Side-chain changes in an antibody Fv modelled against an Entamoeba histolytica FERM domain-containing protein

The starting design was an antibody Fv set against a helix and the neighbouring strands and loops of a FERM domain-containing protein from Entamoeba histolytica. All structures and binding effects described here came from computation rather than experiment.

Target sequence, possibly a single domain: MTKVVTMRIRFPKTYPVIYKTLRVDGELTVKASIEFIAEALHMPPEDGIGLYLPSAKKWLDNGTTLATYQEDIGEEVCLIHF

Starting design: VH: QVQLVQSGAEVKKPGASVKVSCKASGYTFTDYSIHWVRQAPGQGLEWMGNIFRSEGLTNYAEKFKNRVTMTRDTSISTAYMELSRLRSDDTAVYYCARPGDKTGFLYWGQGTLVTVSS VL: DIVMTQSPLSLPVTPGEPASISCRSSQNLSEIDVDNGVEWYLQKPGQSPQLLIYKTSNRLSGVPDRFSGSGSGTDFTLKISRVEAEDVGVYYCFQMSLLSVTFGQGTKVEIK

Predicted complex (target, then binder):
Amino acid sequence: MTKVVTMRIRFPKTYPVIYKTLRVDGELTVKASIEFIAEALHMPPEDGIGLYLPSAKKWLDNGTTLATYQEDIGEEVCLIHF
Amino acid sequence: QVQLVQSGAEVKKPGASVKVSCKASGYTFTDYSIHWVRQAPGQGLEWMGNIFRSEGLTNYAEKFKNRVTMTRDTSISTAYMELSRLRSDDTAVYYCARPGDKTGFLYWGQGTLVTVSS
Amino acid sequence: DIVMTQSPLSLPVTPGEPASISCRSSQNLSEIDVDNGVEWYLQKPGQSPQLLIYKTSNRLSGVPDRFSGSGSGTDFTLKISRVEAEDVGVYYCFQMSLLSVTFGQGTKVEIK
């Protein structure tokens, strides 16, 4: 059964949205989630973007599944350049 | 000049696997994802999944998650879709497709007919 | 999954007359995700699908202006103001959200 991860995401100013609560397939890696979000928004390919957790002052690891961070994800996750 | 050229038609028996190729040209292959869509005879389009531009990462439709594998060989600009444990209702035309810049699926392969029959 | 339901499924049209195709989503697309709207594809007989409209109302470059898309939430419409012989084929609506990627069942447009 697919695990759904709910995240409140702050986007870069170049994106067509500023804040959005998204439900994402938690079986995807962090990197695959970033790629799918960009693709769903029809954003052009862009390197150097990651998910940052401000409450823990850390980057989510690109190779780790999103579900692994489910209990760590707080009020907000930032989609930003390194 | 973007082109997606797929491998030829295949006839398979139930229980076998099929691997369809999609060779891309006219663009930098690693800058875009490749999506796979199938169409059973006389039926509608069904999205199966995609392989992302980065690191061979994939996203599969739940229906196919346990039977499909999408891969690529970037040295020859080719994407692959492999469907295992075939059954008769997997008979379909299989398409690869690439998104455009800020658009939907702008470029499509010509389709590959896979027939599954005993 | 988000089900996309098209109506009608078969649409015979006299050349020069308008056509209208409805697509309804099982969930409000603006509430579930990053509101991407719908896309419309045409599959002419014997051909691969071709993109006509993306983000509900944006015509792809080269698509005639007799095609227009509209809608929001759960209800989306493709209109062809004057059907031409080259417009025959099956029209599909499509949505991509983060948890579901689905096509409608298709609407066959044909000349009567």

Residues are numbered sequentially along each chain; antibody residues are marked heavy or light, and unmarked residues belong to the target. Heavy CDR1 hydrogen-bonded to E39 on the helix, while heavy CDR2 covered K31, A32, E35 and F36. Light CDR3 bridged the helix and strands, light CDR1 lay against L22, A40 and L41, and heavy CDR3 reached the loop at H42 and P44.

Round 1 combined heavy F52->S, light N36->S and light E39->T. The phenylalanine had packed against A32, E35 and F36, while the asparagine and glutamate had hydrogen-bonded to the A40 backbone and H42, respectively. Predicted affinity fell sharply from the start. No reliable pose emerged, so the cost of shortening each side chain could not be separated.

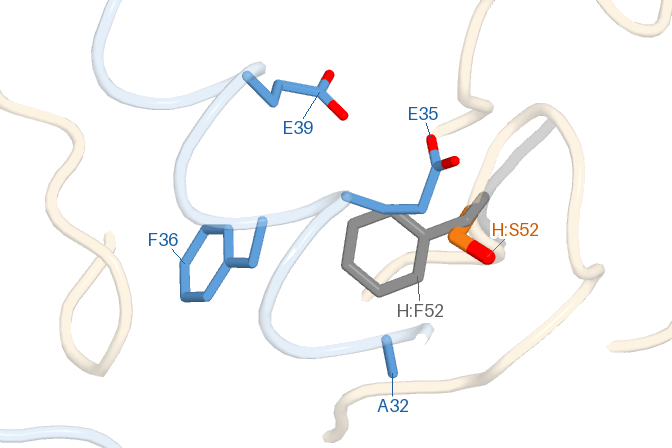
Heavy F52->S overlaid on the earlier pose near A32, E35, F36 and E39, with the old side chain gray, the new one orange and target residues blue. Only one of the repeated predictions is pictured each time, with dashes for its possible hydrogen bonds; the discussion ignores those that don't recur across predictions.

Round 2 made the change light I32->Y in CDR1, where isoleucine had only grazed R23. The variant ranked higher and became the current lead. Tyrosine packed against T21 and R23, and its backbone hydrogen-bonded to that of R23. The broader ring probably helped settle the loop along this target strand.

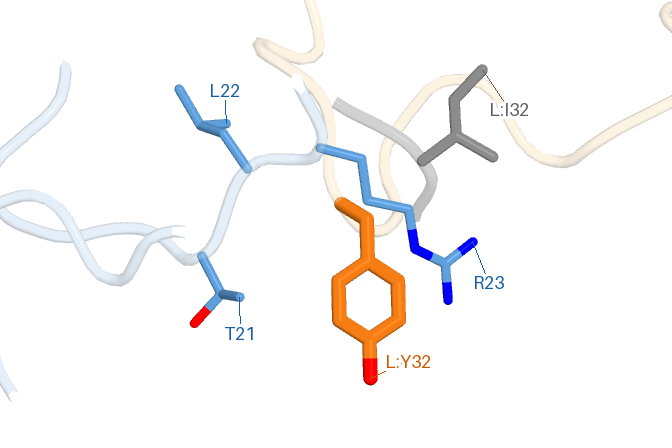
Light I32->Y beside target T21, L22 and R23.

Round 3 brought together heavy G104->Y, light V34->K and light E39->T. The glycine had brushed H42, the valine had rested on L22, A40 and L41, and the glutamate had hydrogen-bonded to H42. The result was a large predicted loss, and the complex could not be modelled with confidence. Lysine plausibly suited the nonpolar patch poorly, although light E39->T, shared with round 1, or the added tyrosine could also have been responsible.

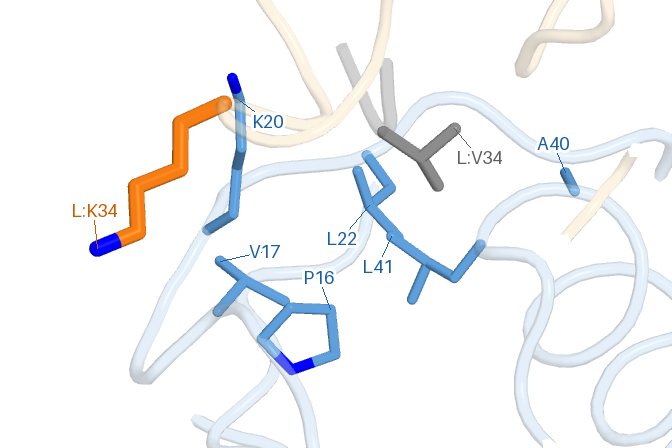
Light V34->K overlaid on the earlier pose among target P16, V17, K20, L22, A40 and L41.

In round 4, heavy F52->K alone replaced the ring lying on E35 and F36. Predicted binding was greatly reduced, and the antibody's placement became uncertain. Despite the acidic residues nearby, this position appeared to need nonpolar packing more than a positive charge.

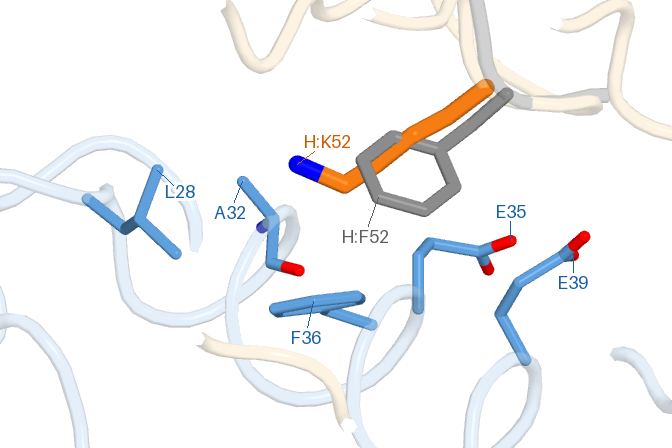
Heavy F52->K superimposed on the earlier pose, with target L28, A32, E35, F36 and E39.

Round 5 tested light S97->K at a CDR3 position in marginal contact with F36. Predicted binding was essentially unchanged, and the change was not kept. Lysine made equally little contact, suggesting that this side chain contributed little directly.

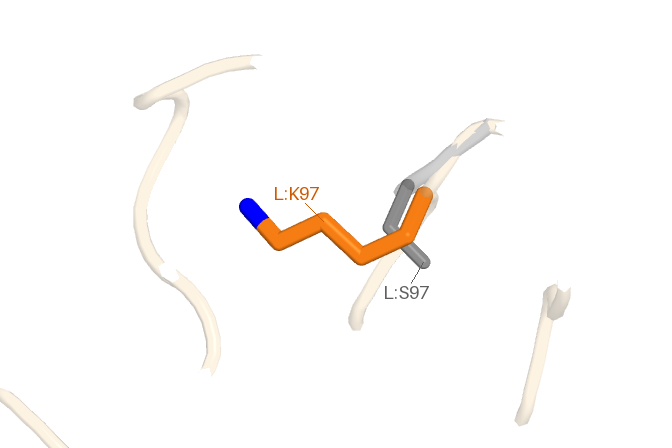
Light S97->K, with no target residue close enough to be drawn.

Round 6 combined light D33->M, light K55->W and light L99->K. The aspartate's backbone had hydrogen-bonded to K20, the lysine had made no steady contact, and the leucine had packed against V4, R23, V24 and D25. This design ranked far lower than the current lead. Tryptophan reached P16, but methionine only skimmed K20 and L22, the new lysine found no stable partner, and light Y32 lost its backbone bond to R23. A loosened hold on the strands was the likely cause.

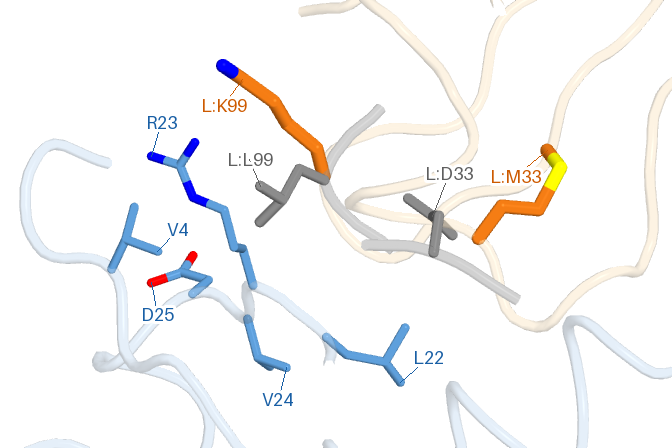
Light L99->K and light D33->M with target V4, L22, R23, V24 and D25.

Round 7 introduced heavy F52->I, heavy L57->V and light L98->Y. The phenylalanine had contacted E35 and F36, heavy L57 had covered K31 and A32, and light L98 had nestled among L22, F36 and I37. Predicted affinity fell steeply, with no dependable pose to inspect. Tyrosine may have crowded the nonpolar site between strand and helix, though it was not tested alone.

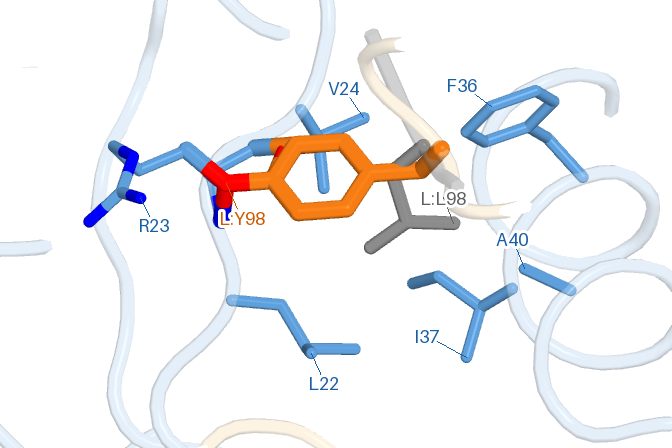
Light L98->Y among target L22, R23, V24, F36, I37 and A40.

Round 8 tried heavy R53->I. Arginine had formed salt bridges with E35 and D47, leaned on P45 and hydrogen-bonded to the E46 backbone. A large predicted loss followed, and the binding geometry was unresolved. Isoleucine offered neither charge nor side-chain hydrogen bonds, which probably mattered on this acidic surface.

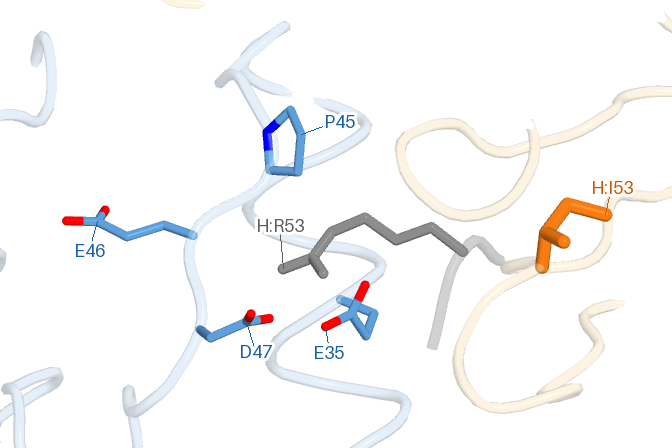
Heavy R53->I laid onto the earlier pose near target E35, P45, E46 and D47.

In round 9, heavy H35->Y replaced a histidine that packed against and hydrogen-bonded to E39. The variant ranked about level with the current lead and was not adopted. Tyrosine made the same contacts, apparently exchanging one adequate partner for another.

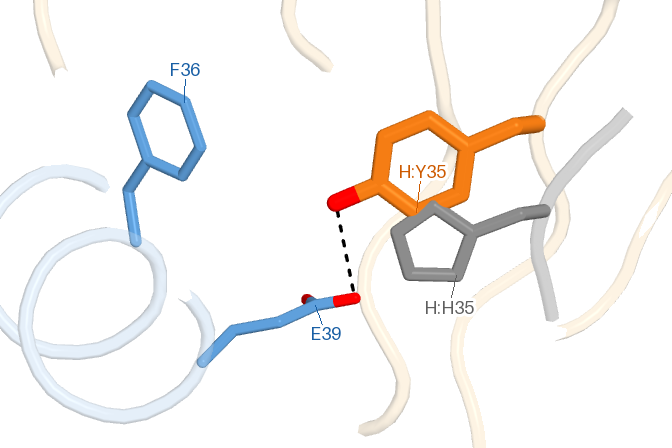
Heavy H35->Y beside target F36 and E39.

Round 10 paired light Y32->W with light D33->E. The tyrosine had engaged T21 and R23, and the aspartate's backbone had bonded to K20. Predicted binding was much reduced. Tryptophan still touched R23 and glutamate formed a salt bridge with it, but the T21 packing and the backbone bonds disappeared. The new charge pair seemingly could not replace a close fit along the strand.

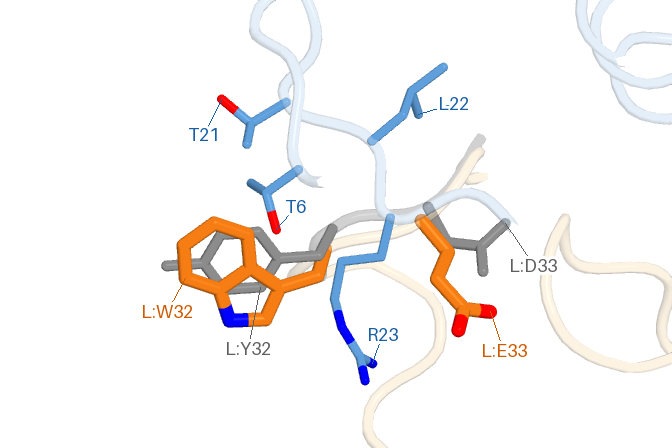
Light Y32->W and light D33->E with target T6, T21, L22 and R23.

Round 11 combined heavy F52->L, light D33->S and light D35->L. The phenylalanine had lain on E35 and F36; light D33 had bonded through its backbone to K20, which light D35 scarcely reached. The design ranked lower. Heavy L52 packed against E35 and E39, and light L35 against A40, L41 and H42, but serine lost the K20 bond and light Y32 slipped off T21. Disturbed strand contacts may again have outweighed new packing.

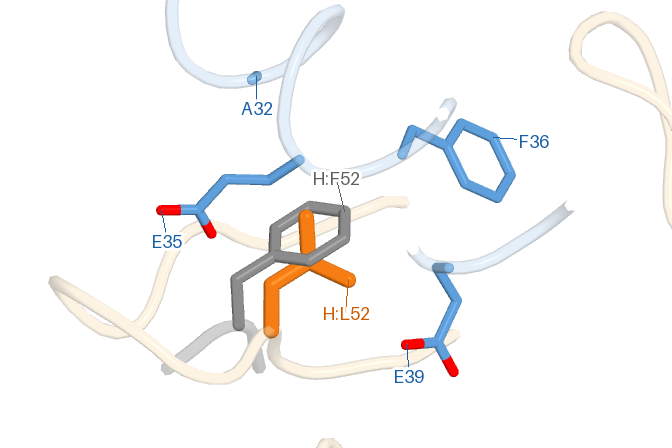
Heavy F52->L near target A32, E35, F36 and E39.

Round 12 joined heavy F52->L to heavy N59->F and heavy G104->T. Whereas heavy F52 had packed on E35 and F36, the asparagine had only brushed L28 and F36, and the glycine H42. Predicted affinity rose, and all three changes entered the current lead. Heavy F59 covered L28, A32 and F36, leucine met E35 and E39, and threonine remained peripheral, while heavy H35 lost its hold on E39. Filling the nonpolar patch was a plausible source of the gain, although no change was isolated.

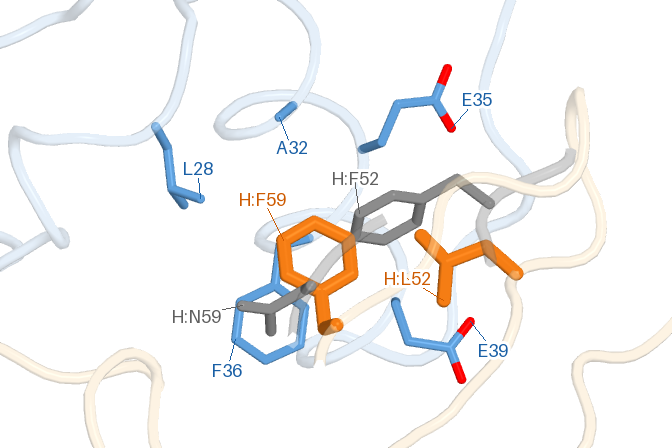
Heavy F52->L and heavy N59->F with target L28, A32, E35, F36 and E39.

Round 13 paired heavy H35->Y with light S97->G, replacing residues that now only grazed E39 and F36, respectively. Predicted binding improved, and both were carried forward. Tyrosine restored packing and hydrogen bonding to E39, glycine made little contact, and light M96 gained packing on A40. Unlike in round 9, the longer side chain had a missing bond to recover, which may explain the difference; glycine might also have helped its loop adjust.

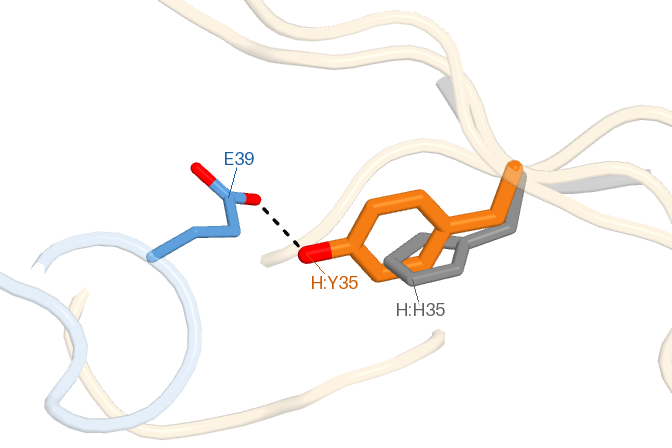
Heavy H35->Y beside target E39.

Round 14 tested heavy L57->W, where leucine had rested on A32 and E35. Predicted affinity fell. Tryptophan kept those contacts and added K31, so the contacts did not explain the loss.

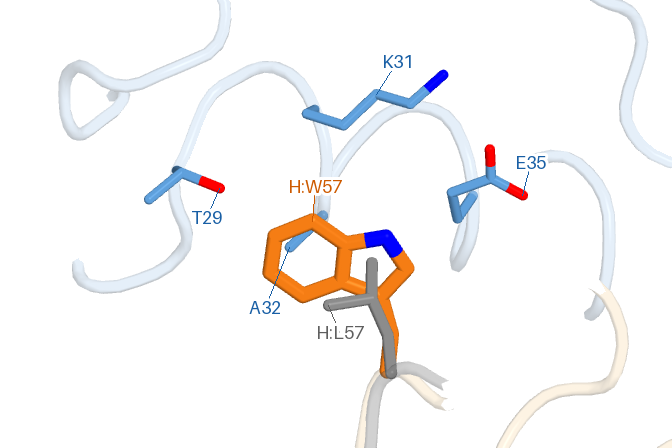
Heavy L57->W with target T29, K31, A32 and E35.

Round 15 combined heavy F59->N, heavy D101->E and light N36->S. The phenylalanine had covered L28, A32 and F36, the aspartate had skimmed H42, and the asparagine had bonded to the A40 backbone. The variant ranked lower than the current lead. Heavy N59 retained only F36, glutamate stayed marginal, and serine lost the A40 bond. This was consistent with a useful ring at heavy position 59, though the missing hydrogen bond may have contributed.

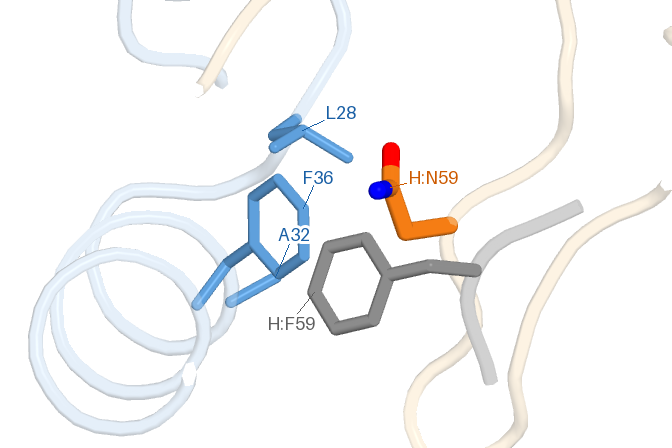
Heavy F59->N near target L28, A32 and F36.

The best design overall came from round 13. It carried heavy H35->Y, F52->L, N59->F and G104->T with light I32->Y and S97->G, ranked far higher than the start, and had a confidently predicted interface.

Final design: VH: QVQLVQSGAEVKKPGASVKVSCKASGYTFTDYSIYWVRQAPGQGLEWMGNILRSEGLTFYAEKFKNRVTMTRDTSISTAYMELSRLRSDDTAVYYCARPGDKTTFLYWGQGTLVTVSS VL: DIVMTQSPLSLPVTPGEPASISCRSSQNLSEYDVDNGVEWYLQKPGQSPQLLIYKTSNRLSGVPDRFSGSGSGTDFTLKISRVEAEDVGVYYCFQMGLLSVTFGQGTKVEIK

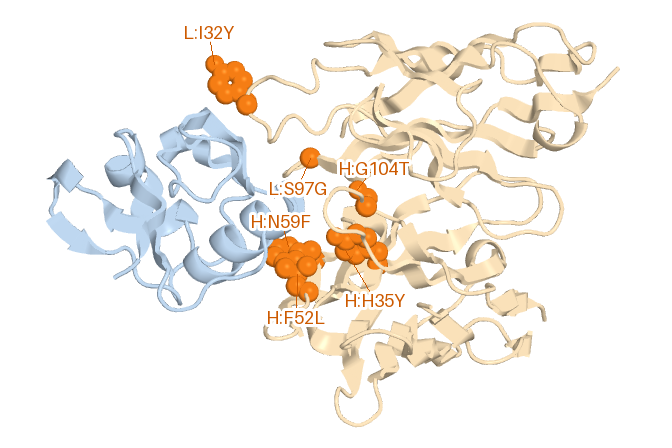
The whole final complex, with the target pale blue, the antibody pale orange and side chains that differ from the start as orange spheres.

Overall, the predictions favored nonpolar cover of the helix and adjoining strands: phenylalanine at heavy 59 over L28, A32 and F36, leucines at heavy 52 and 57 along the helix, leucines at light 98 and 99 toward the strands, and valine at light 34 against A40 and L41. The acidic side of the helix was best matched by hydrogen-bond donors and positive charge, with heavy S33, Y35 and R53 engaging target E39 and heavy S54 engaging target E35. Tyrosine at light 32 was preferred along T21 and R23, together with intact light CDR1 hydrogen bonds to K20, R23 and A40. The predictions disfavored lysine at heavy 52, isoleucine in place of heavy R53, and tryptophan at heavy 57. Less directly, the combined changes argued against placing charge at light 34 or 99, enlarging light 98, or trading backbone bonds along the strand for new side-chain contacts.